The target is a DUF2188 domain-containing protein from Actinomycetes.

Target sequence: MSQPPVETYYENGKWKDKVEGKERAFKTFETKAEAQAAGRERAKELETEHIIKNMDGKISEKKSYGNDPRPPKGSRG

Starting antibody Fv, with the heavy (HC) and light (LC) chains each numbered sequentially: VH: EVQLLESGGGLVQPGGSLRLSCAASGFTFSKYNMNWVRQAPGKGLEWVSSIRRLRGSTYYADSVKGRFTISRDNSKNTLYLQMNSLRAEDTAVYYCAGGSLPKGMAVWGQGTTVTVSS VL: DIQMTQSPSSLSASVGDRVTITCRSSQRIDSDLNWYQQKPGKAPKLLIFVASKLYSGVPSRFRGSGSETDFTLTISGLQPEDSATYYCQQRDSKVYTFGGGTKVEIK

Backbone model:
Amino acid sequence: MSQPPVETYYENGKWKDKVEGKERAFKTFETKAEAQAAGRERAKELETEHIIKNMDGKISEKKSYGNDPRPPKGSRG
Amino acid sequence: EVQLLESGGGLVQPGGSLRLSCAASGFTFSKYNMNWVRQAPGKGLEWVSSIRRLRGSTYYADSVKGRFTISRDNSKNTLYLQMNSLRAEDTAVYYCAGGSLPKGMAVWGQGTTVTVSS
Amino acid sequence: DIQMTQSPSSLSASVGDRVTITCRSSQRIDSDLNWYQQKPGKAPKLLIFVASKLYSGVPSRFRGSGSETDFTLTISGLQPEDSATYYCQQRDSKVYTFGGGTKVEIK
Repeated sequence: MSQPPVETYYENGKWKDKVEGKERAFKTFETKAEAQAAGRERAKELETEHIIKNMDGKISEKKSYGNDPRPPKGSRG
Repeated sequence: EVQLLESGGGLVQPGGSLRLSCAASGFTFSKYNMNWVRQAPGKGLEWVSSIRRLRGSTYYADSVKGRFTISRDNSKNTLYLQMNSLRAEDTAVYYCAGGSLPKGMAVWGQGTTVTVSS
Repeated sequence: DIQMTQSPSSLSASVGDRVTITCRSSQRIDSDLNWYQQKPGKAPKLLIFVASKLYSGVPSRFRGSGSETDFTLTISGLQPEDSATYYCQQRDSKVYTFGGGTKVEIK
């Protein structure tokens, strides 16, 4: 099963990160740059997409952080 | 306080293997994303590998893919780097580094030296 | 891969000077760019994260700015203890990339 994306978005005067399908943000920041950095790292942790939305809610960027295909034995932890 | 301490460096012949360890203390290790960064003599910093908390997702620089394996044991607060098929260009000081979101590499060890020489 | 080009490779300046170091990425990034200071024989130290946020305990004479492809580290009022090599690092992609470094020497 694929993991849901991580969203970075603006709400109630703050920049926030959430996993799609969850009601509450897992991180809240004053700046977009901080929220984007945190959301990107969470997307890497979950091996999923990172979706960044503008203040108006439109998607400004979408990046995938899925893993590479499994390499030969002994090349990965 | 907060510390990272690398060990396991040494002299090894080309084609050989080494396992580096990084012991963490003074913080909740399982909550940090961890990295290995190396620096060849007289050269700049080169990121080698990362391992994430939770699922343990791993990422590697192209220069080490297929030869190096990053891992962590949260019960021992230890980060590892298994280095196989070592080459002369792998000669460097190896640092472990990590941090909380979104700061990245806020905490660094003092490094351990790996020398790959015939 | 995202390449980071740092300039200058070295510079020499006097105590009190304003020093500017630049870092350019080969493609657009989302300001997930860090600056580190490294003194000879020591591990690097984080100075600035997310392009412009000063890490705890770092003197306010250090300032980061820029976005997208062009980033700048400025030292206003250079001090003797600022003699070091400075590195930028992008964290936008899966593969993190450091710049080549800028050695700052005191005249």

All structures and binding outcomes here are in silico predictions, not measurements.

The first step, LC Val50Ala, scored below the starting design and was dropped. Valine had packed against target helix residues Ala33 and Glu34, whereas alanine made no lasting contact. The pose shifted, and HC Arg52 lost its salt bridge to target Glu41. The missing methyl groups had probably helped seat the antibody.

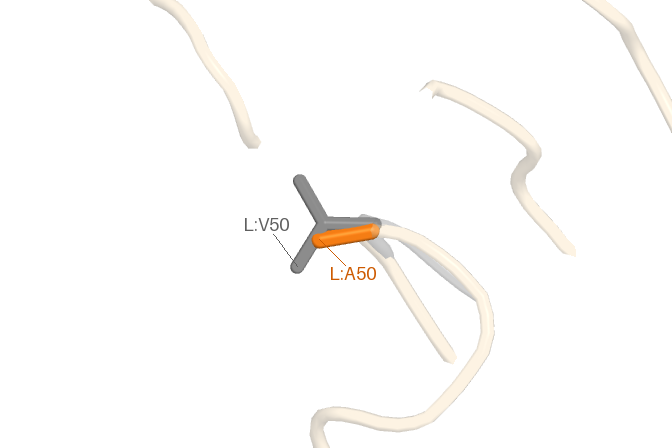
LC Val50Ala, with the old binder overlaid on the new pose and no target residue near enough to draw; close-ups show old side chains in gray, new ones in orange and target residues in blue. These views use one predicted model apiece and draw its polar contacts as dashes; the text goes by what most predictions agree on, which may be fewer bonds.

HC Arg55His with HC Pro102His gave a large predicted loss and was discarded. The arginine had rested on target Leu46, and the proline on Phe29, Glu34 and Ala37. Histidine may fit the proline's largely nonpolar patch poorly, but the variant could not be placed reliably, leaving the cause open.

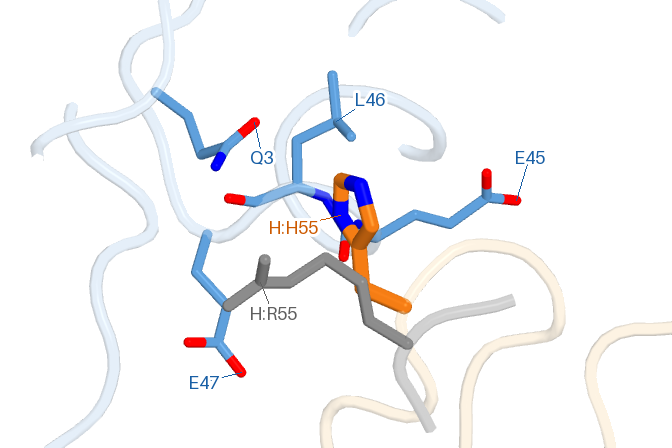
HC Arg55His, overlaid on the earlier pose, with target Gln3, Glu45, Leu46 and Glu47.

Next came HC Ser57Lys, HC Leu101Tyr and LC Asp32Glu, which together ranked far worse than the start. Originally, the serine hydrogen-bonded to target Glu47 and nearby backbone, the leucine packed on Ala38 and Glu41, and the aspartate paired with Arg40. All the replacements were larger, so crowding is plausible, though there was no dependable pose to check.

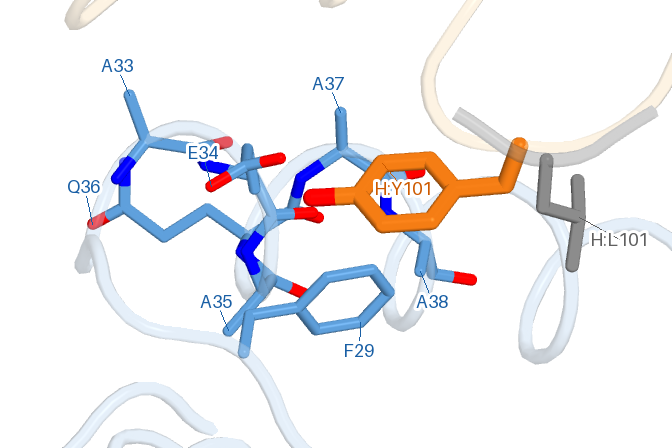
HC Leu101Tyr, overlaid on the earlier pose, near target Phe29 and the stretch from Ala33 to Ala38.

Combining HC Ala106Asp with LC Arg91Tyr was predicted to destabilize the complex severely. The alanine had no regular target contact, but the arginine had formed a salt bridge with target Glu41, which tyrosine cannot do. That makes LC position 91 the likelier culprit, although the substitutions were not separated and the binding mode was uncertain.

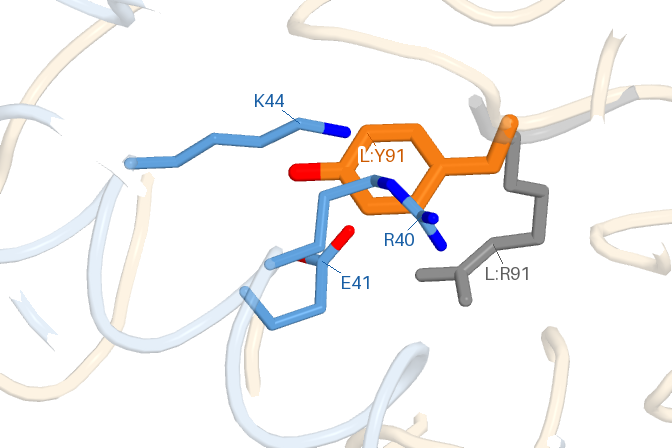
LC Arg91Tyr, overlaid on the earlier pose, with target Arg40, Glu41 and Lys44.

HC Leu54Ala also ranked worse, so the starting design stayed. The leucine had only grazed target Glu45, yet shortening it shifted the pose and broke the contacts of HC Arg52 with target Glu41 and Lys44. Its own contact hardly explains this; it may have supported the CDR-H2 loop.

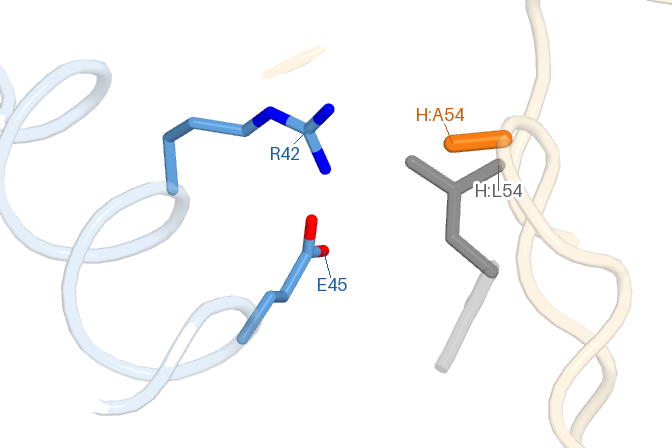
HC Leu54Ala beside target Arg42 and Glu45.

The set HC Ser57Ala, HC Tyr59Lys and LC Tyr96Met scored far below the start. Each substitution removed a hydroxyl from a residue that had hydrogen-bonded to target Lys44 or its backbone, and the new lysine may have been repelled by it. Without a trustworthy pose, the blame could not be divided.

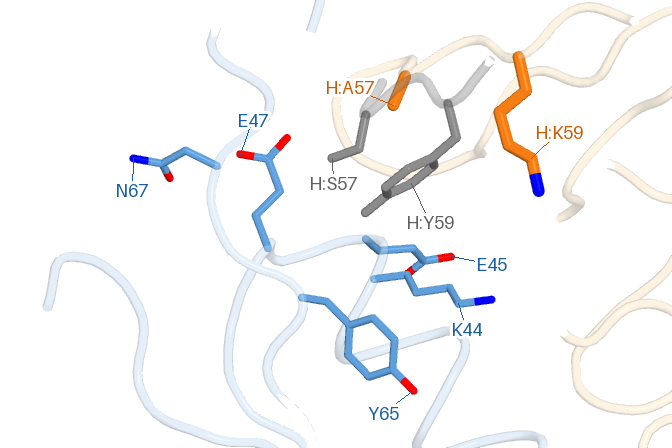
HC Ser57Ala and HC Tyr59Lys with target Lys44, Glu45, Glu47, Tyr65 and Asn67.

LC Asp30Tyr brought a predicted gain and became the best design so far. In CDR-L1, the aspartate had contacted target Gln36 and paired with Arg40, but also sat close to negatively charged Glu61. Tyrosine packed against both Arg40 and Glu61, while LC Arg28 gained a salt bridge to Glu61. Trading repulsion for packing apparently outweighed the lost charge pair.

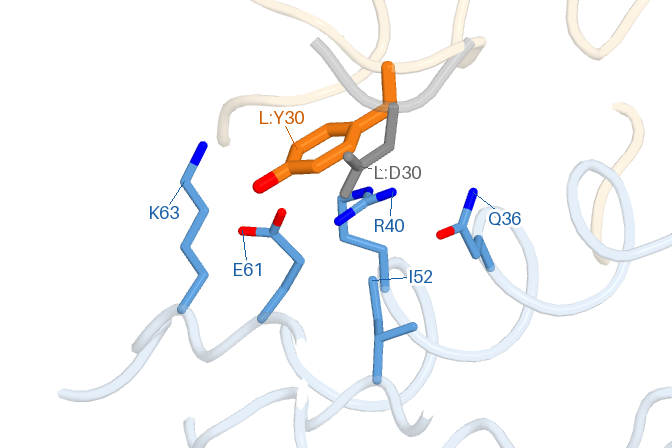
LC Asp30Tyr among target Gln36, Arg40, Ile52, Glu61 and Lys63.

On that background, HC Leu101Gln, LC Tyr30Trp and LC Lys94Val ranked worse and were set aside. Tryptophan kept the tyrosine's packing partners. Glutamine, however, left target Ala38 and Glu41 for Glu45, and valine gave up the lysine's hydrogen bond and most of its packing at target Tyr65. The pose moved too, and either loss could have contributed.

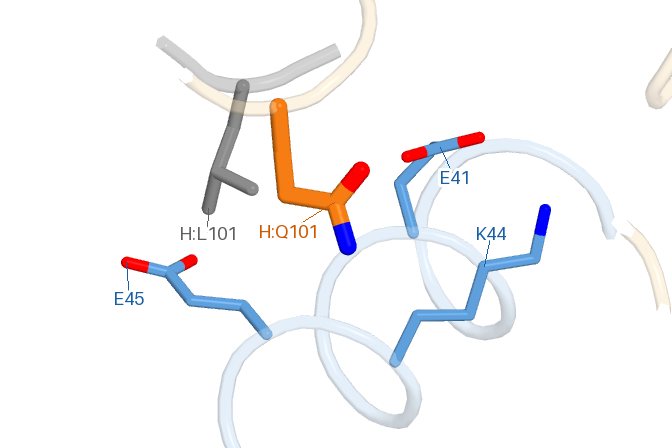
HC Leu101Gln, with the old binder overlaid on the new pose, near target Glu41, Lys44 and Glu45.

LC Tyr55His plus LC Asp92Glu was predicted to stabilize the complex, and both were carried forward. Neither residue at LC position 55 held a target contact. In CDR-L3, the longer glutamate lost the salt bridge to target Arg40 but kept the one to Lys63, adding packing there and another hydrogen bond to Tyr65. That reach is the visible explanation, though an indirect effect of histidine remains possible.

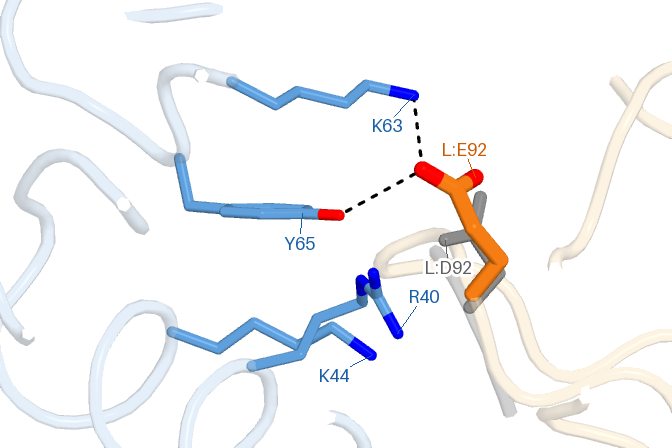
LC Asp92Glu with target Arg40, Lys44, Lys63 and Tyr65.

LC Ser31Gln scored about level with the best design so far and was not kept. Serine had merely brushed target Ala33 and Gln36; glutamine packed on the former and hydrogen-bonded to the latter. The cost of ordering a flexible side chain may have cancelled those contacts.

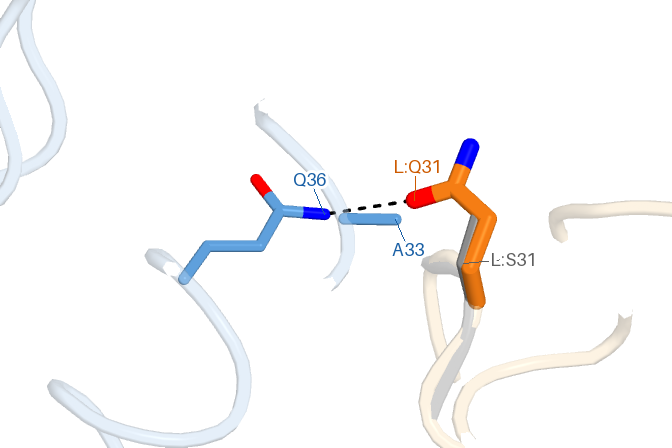
LC Ser31Gln next to target Ala33 and Gln36.

With HC Arg52Tyr, HC Ser57Asn and LC Ser31Thr, the design ranked better, and all three were retained. Tyrosine preserved the packing on target Lys44 and Glu45 without placing a positive charge beside Lys44. Asparagine hydrogen-bonded to the Lys44 backbone and packed on Glu47, whose hydrogen bond passed from the old serine to HC Tyr59. Threonine bonded to target Gln36, as glutamine had done without benefit. This points toward the CDR-H2 changes, though neither was tested alone.

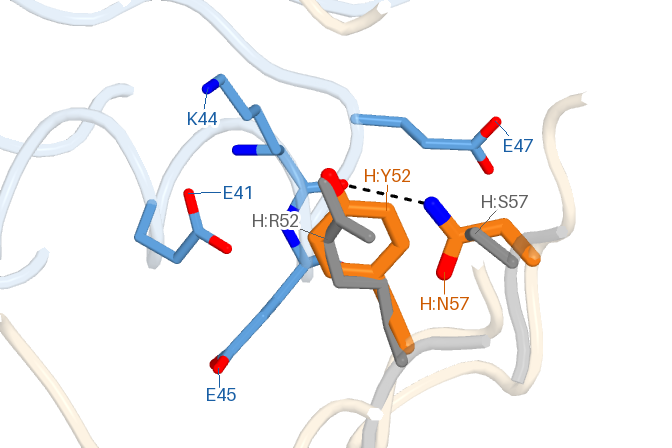
HC Arg52Tyr and HC Ser57Asn with target Glu41, Lys44, Glu45 and Glu47.

A predicted loss followed HC Asn33Tyr, HC Tyr52Asp and HC Pro102Trp, so they were rejected. HC Tyr33 exchanged asparagine's hydrogen bond to target Glu45 for one to the Glu41 backbone, and tryptophan reached Lys27 but left Ala37. The aspartate abandoned Lys44 and put a negative charge against Glu45, while HC Arg53 and HC Leu54 lost packing there. Repulsion is a reasonable suspect, but the added bulk may also have mattered.

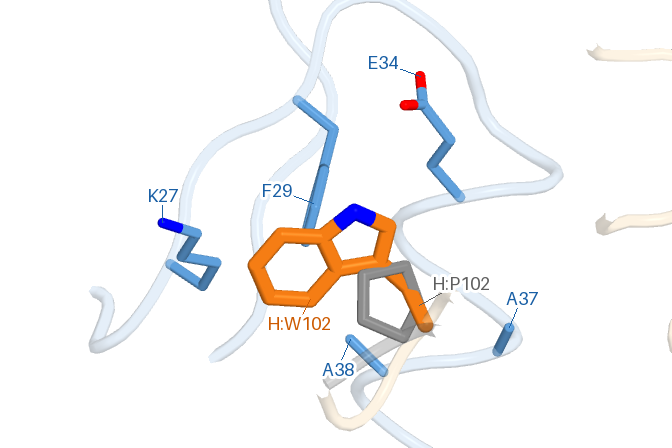
HC Pro102Trp with target Lys27, Phe29, Glu34, Ala37 and Ala38.

HC Asn33Arg alone scored far below the best design so far. In CDR-H1, asparagine had packed on target Glu45 and hydrogen-bonded to it. Arginine instead paired with Glu41, coming close to positively charged Lys44, and HC Arg53 lost its salt bridge to Glu45. The new charge pair seems to have been poor compensation for the disruption around it.

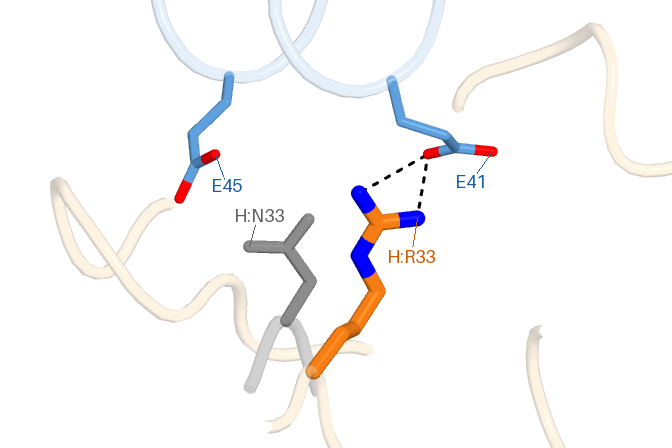
HC Asn33Arg near target Glu41 and Glu45.

HC Leu101Thr, LC Val50Leu and LC Tyr96Trp together ranked far worse and were not adopted. Threonine gained a hydrogen bond to target Glu41 but no longer reached Arg42, leucine lost Ala33, and tryptophan lost the hydrogen bonds to Glu41 and Lys44. HC Asn33 also let go of target Glu45, suggesting a wider disturbance of the fit.

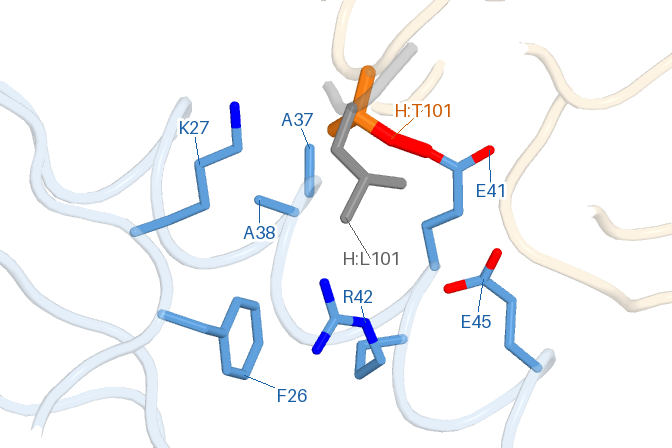
HC Leu101Thr with target residues including Ala37, Ala38, Glu41, Arg42 and Glu45.

HC Tyr52Phe with LC Tyr96Phe left the ranking essentially unchanged, so the tyrosines stayed. HC Phe52 packed on target Glu41, Lys44 and Glu45. LC Phe96 lost the hydrogen bonds to Glu41 and Lys44, while HC Asn33 gained one to Glu41. Unless the effects offset each other, neither hydroxyl was essential, so losing those bonds probably does not by itself explain the earlier methionine and tryptophan results.

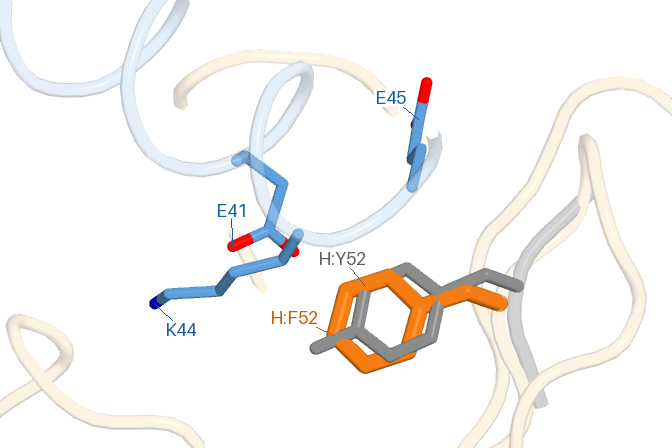
HC Tyr52Phe with target Glu41, Lys44 and Glu45.

The best design overall carried HC Arg52Tyr and Ser57Asn with LC Asp30Tyr, Ser31Thr, Tyr55His and Asp92Glu. It ranked far better than the start, with a confidently predicted interface.

Its sequence: VH: EVQLLESGGGLVQPGGSLRLSCAASGFTFSKYNMNWVRQAPGKGLEWVSSIYRLRGNTYYADSVKGRFTISRDNSKNTLYLQMNSLRAEDTAVYYCAGGSLPKGMAVWGQGTTVTVSS VL: DIQMTQSPSSLSASVGDRVTITCRSSQRIYTDLNWYQQKPGKAPKLLIFVASKLHSGVPSRFRGSGSETDFTLTISGLQPEDSATYYCQQRESKVYTFGGGTKVEIK

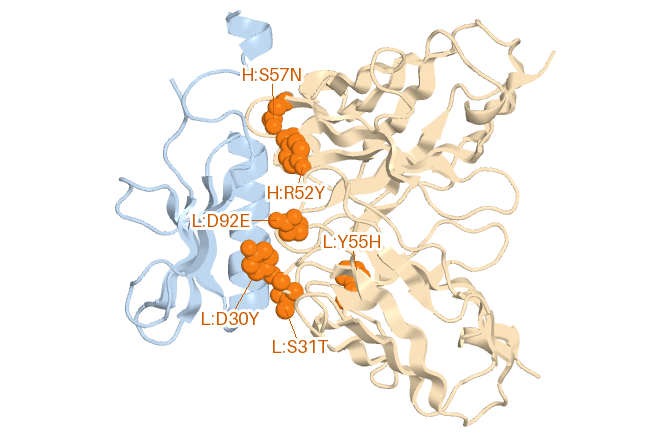
The final complex, with the target in pale blue, the binder in pale orange and the substituted side chains as orange spheres.

The predictions favor a binder that covers the target helix from Ala33 to Leu46 and reaches Glu61, Lys63 and Tyr65. Where opposite target charges lie together, they favor uncharged aromatics: LC Tyr30 against Arg40 and Glu61, and tyrosine or phenylalanine at HC 52 against Lys44 and Glu45. The retained salt bridges join HC Arg53, LC Arg91, LC Asp32 and LC Glu92 to target Glu45, Glu41, Arg40 and Lys63, respectively. Small polar residues suit HC 33 and 57, and tyrosine or phenylalanine suits LC 96. Nonpolar packing comes from LC Val50 and HC Leu54, Leu101 and Pro102, though the last two were only changed in combinations.

The predictions argue against trimming LC Val50 or HC Leu54 to alanine, putting arginine at HC 33, or adding a salt bridge without checking for like charges nearby.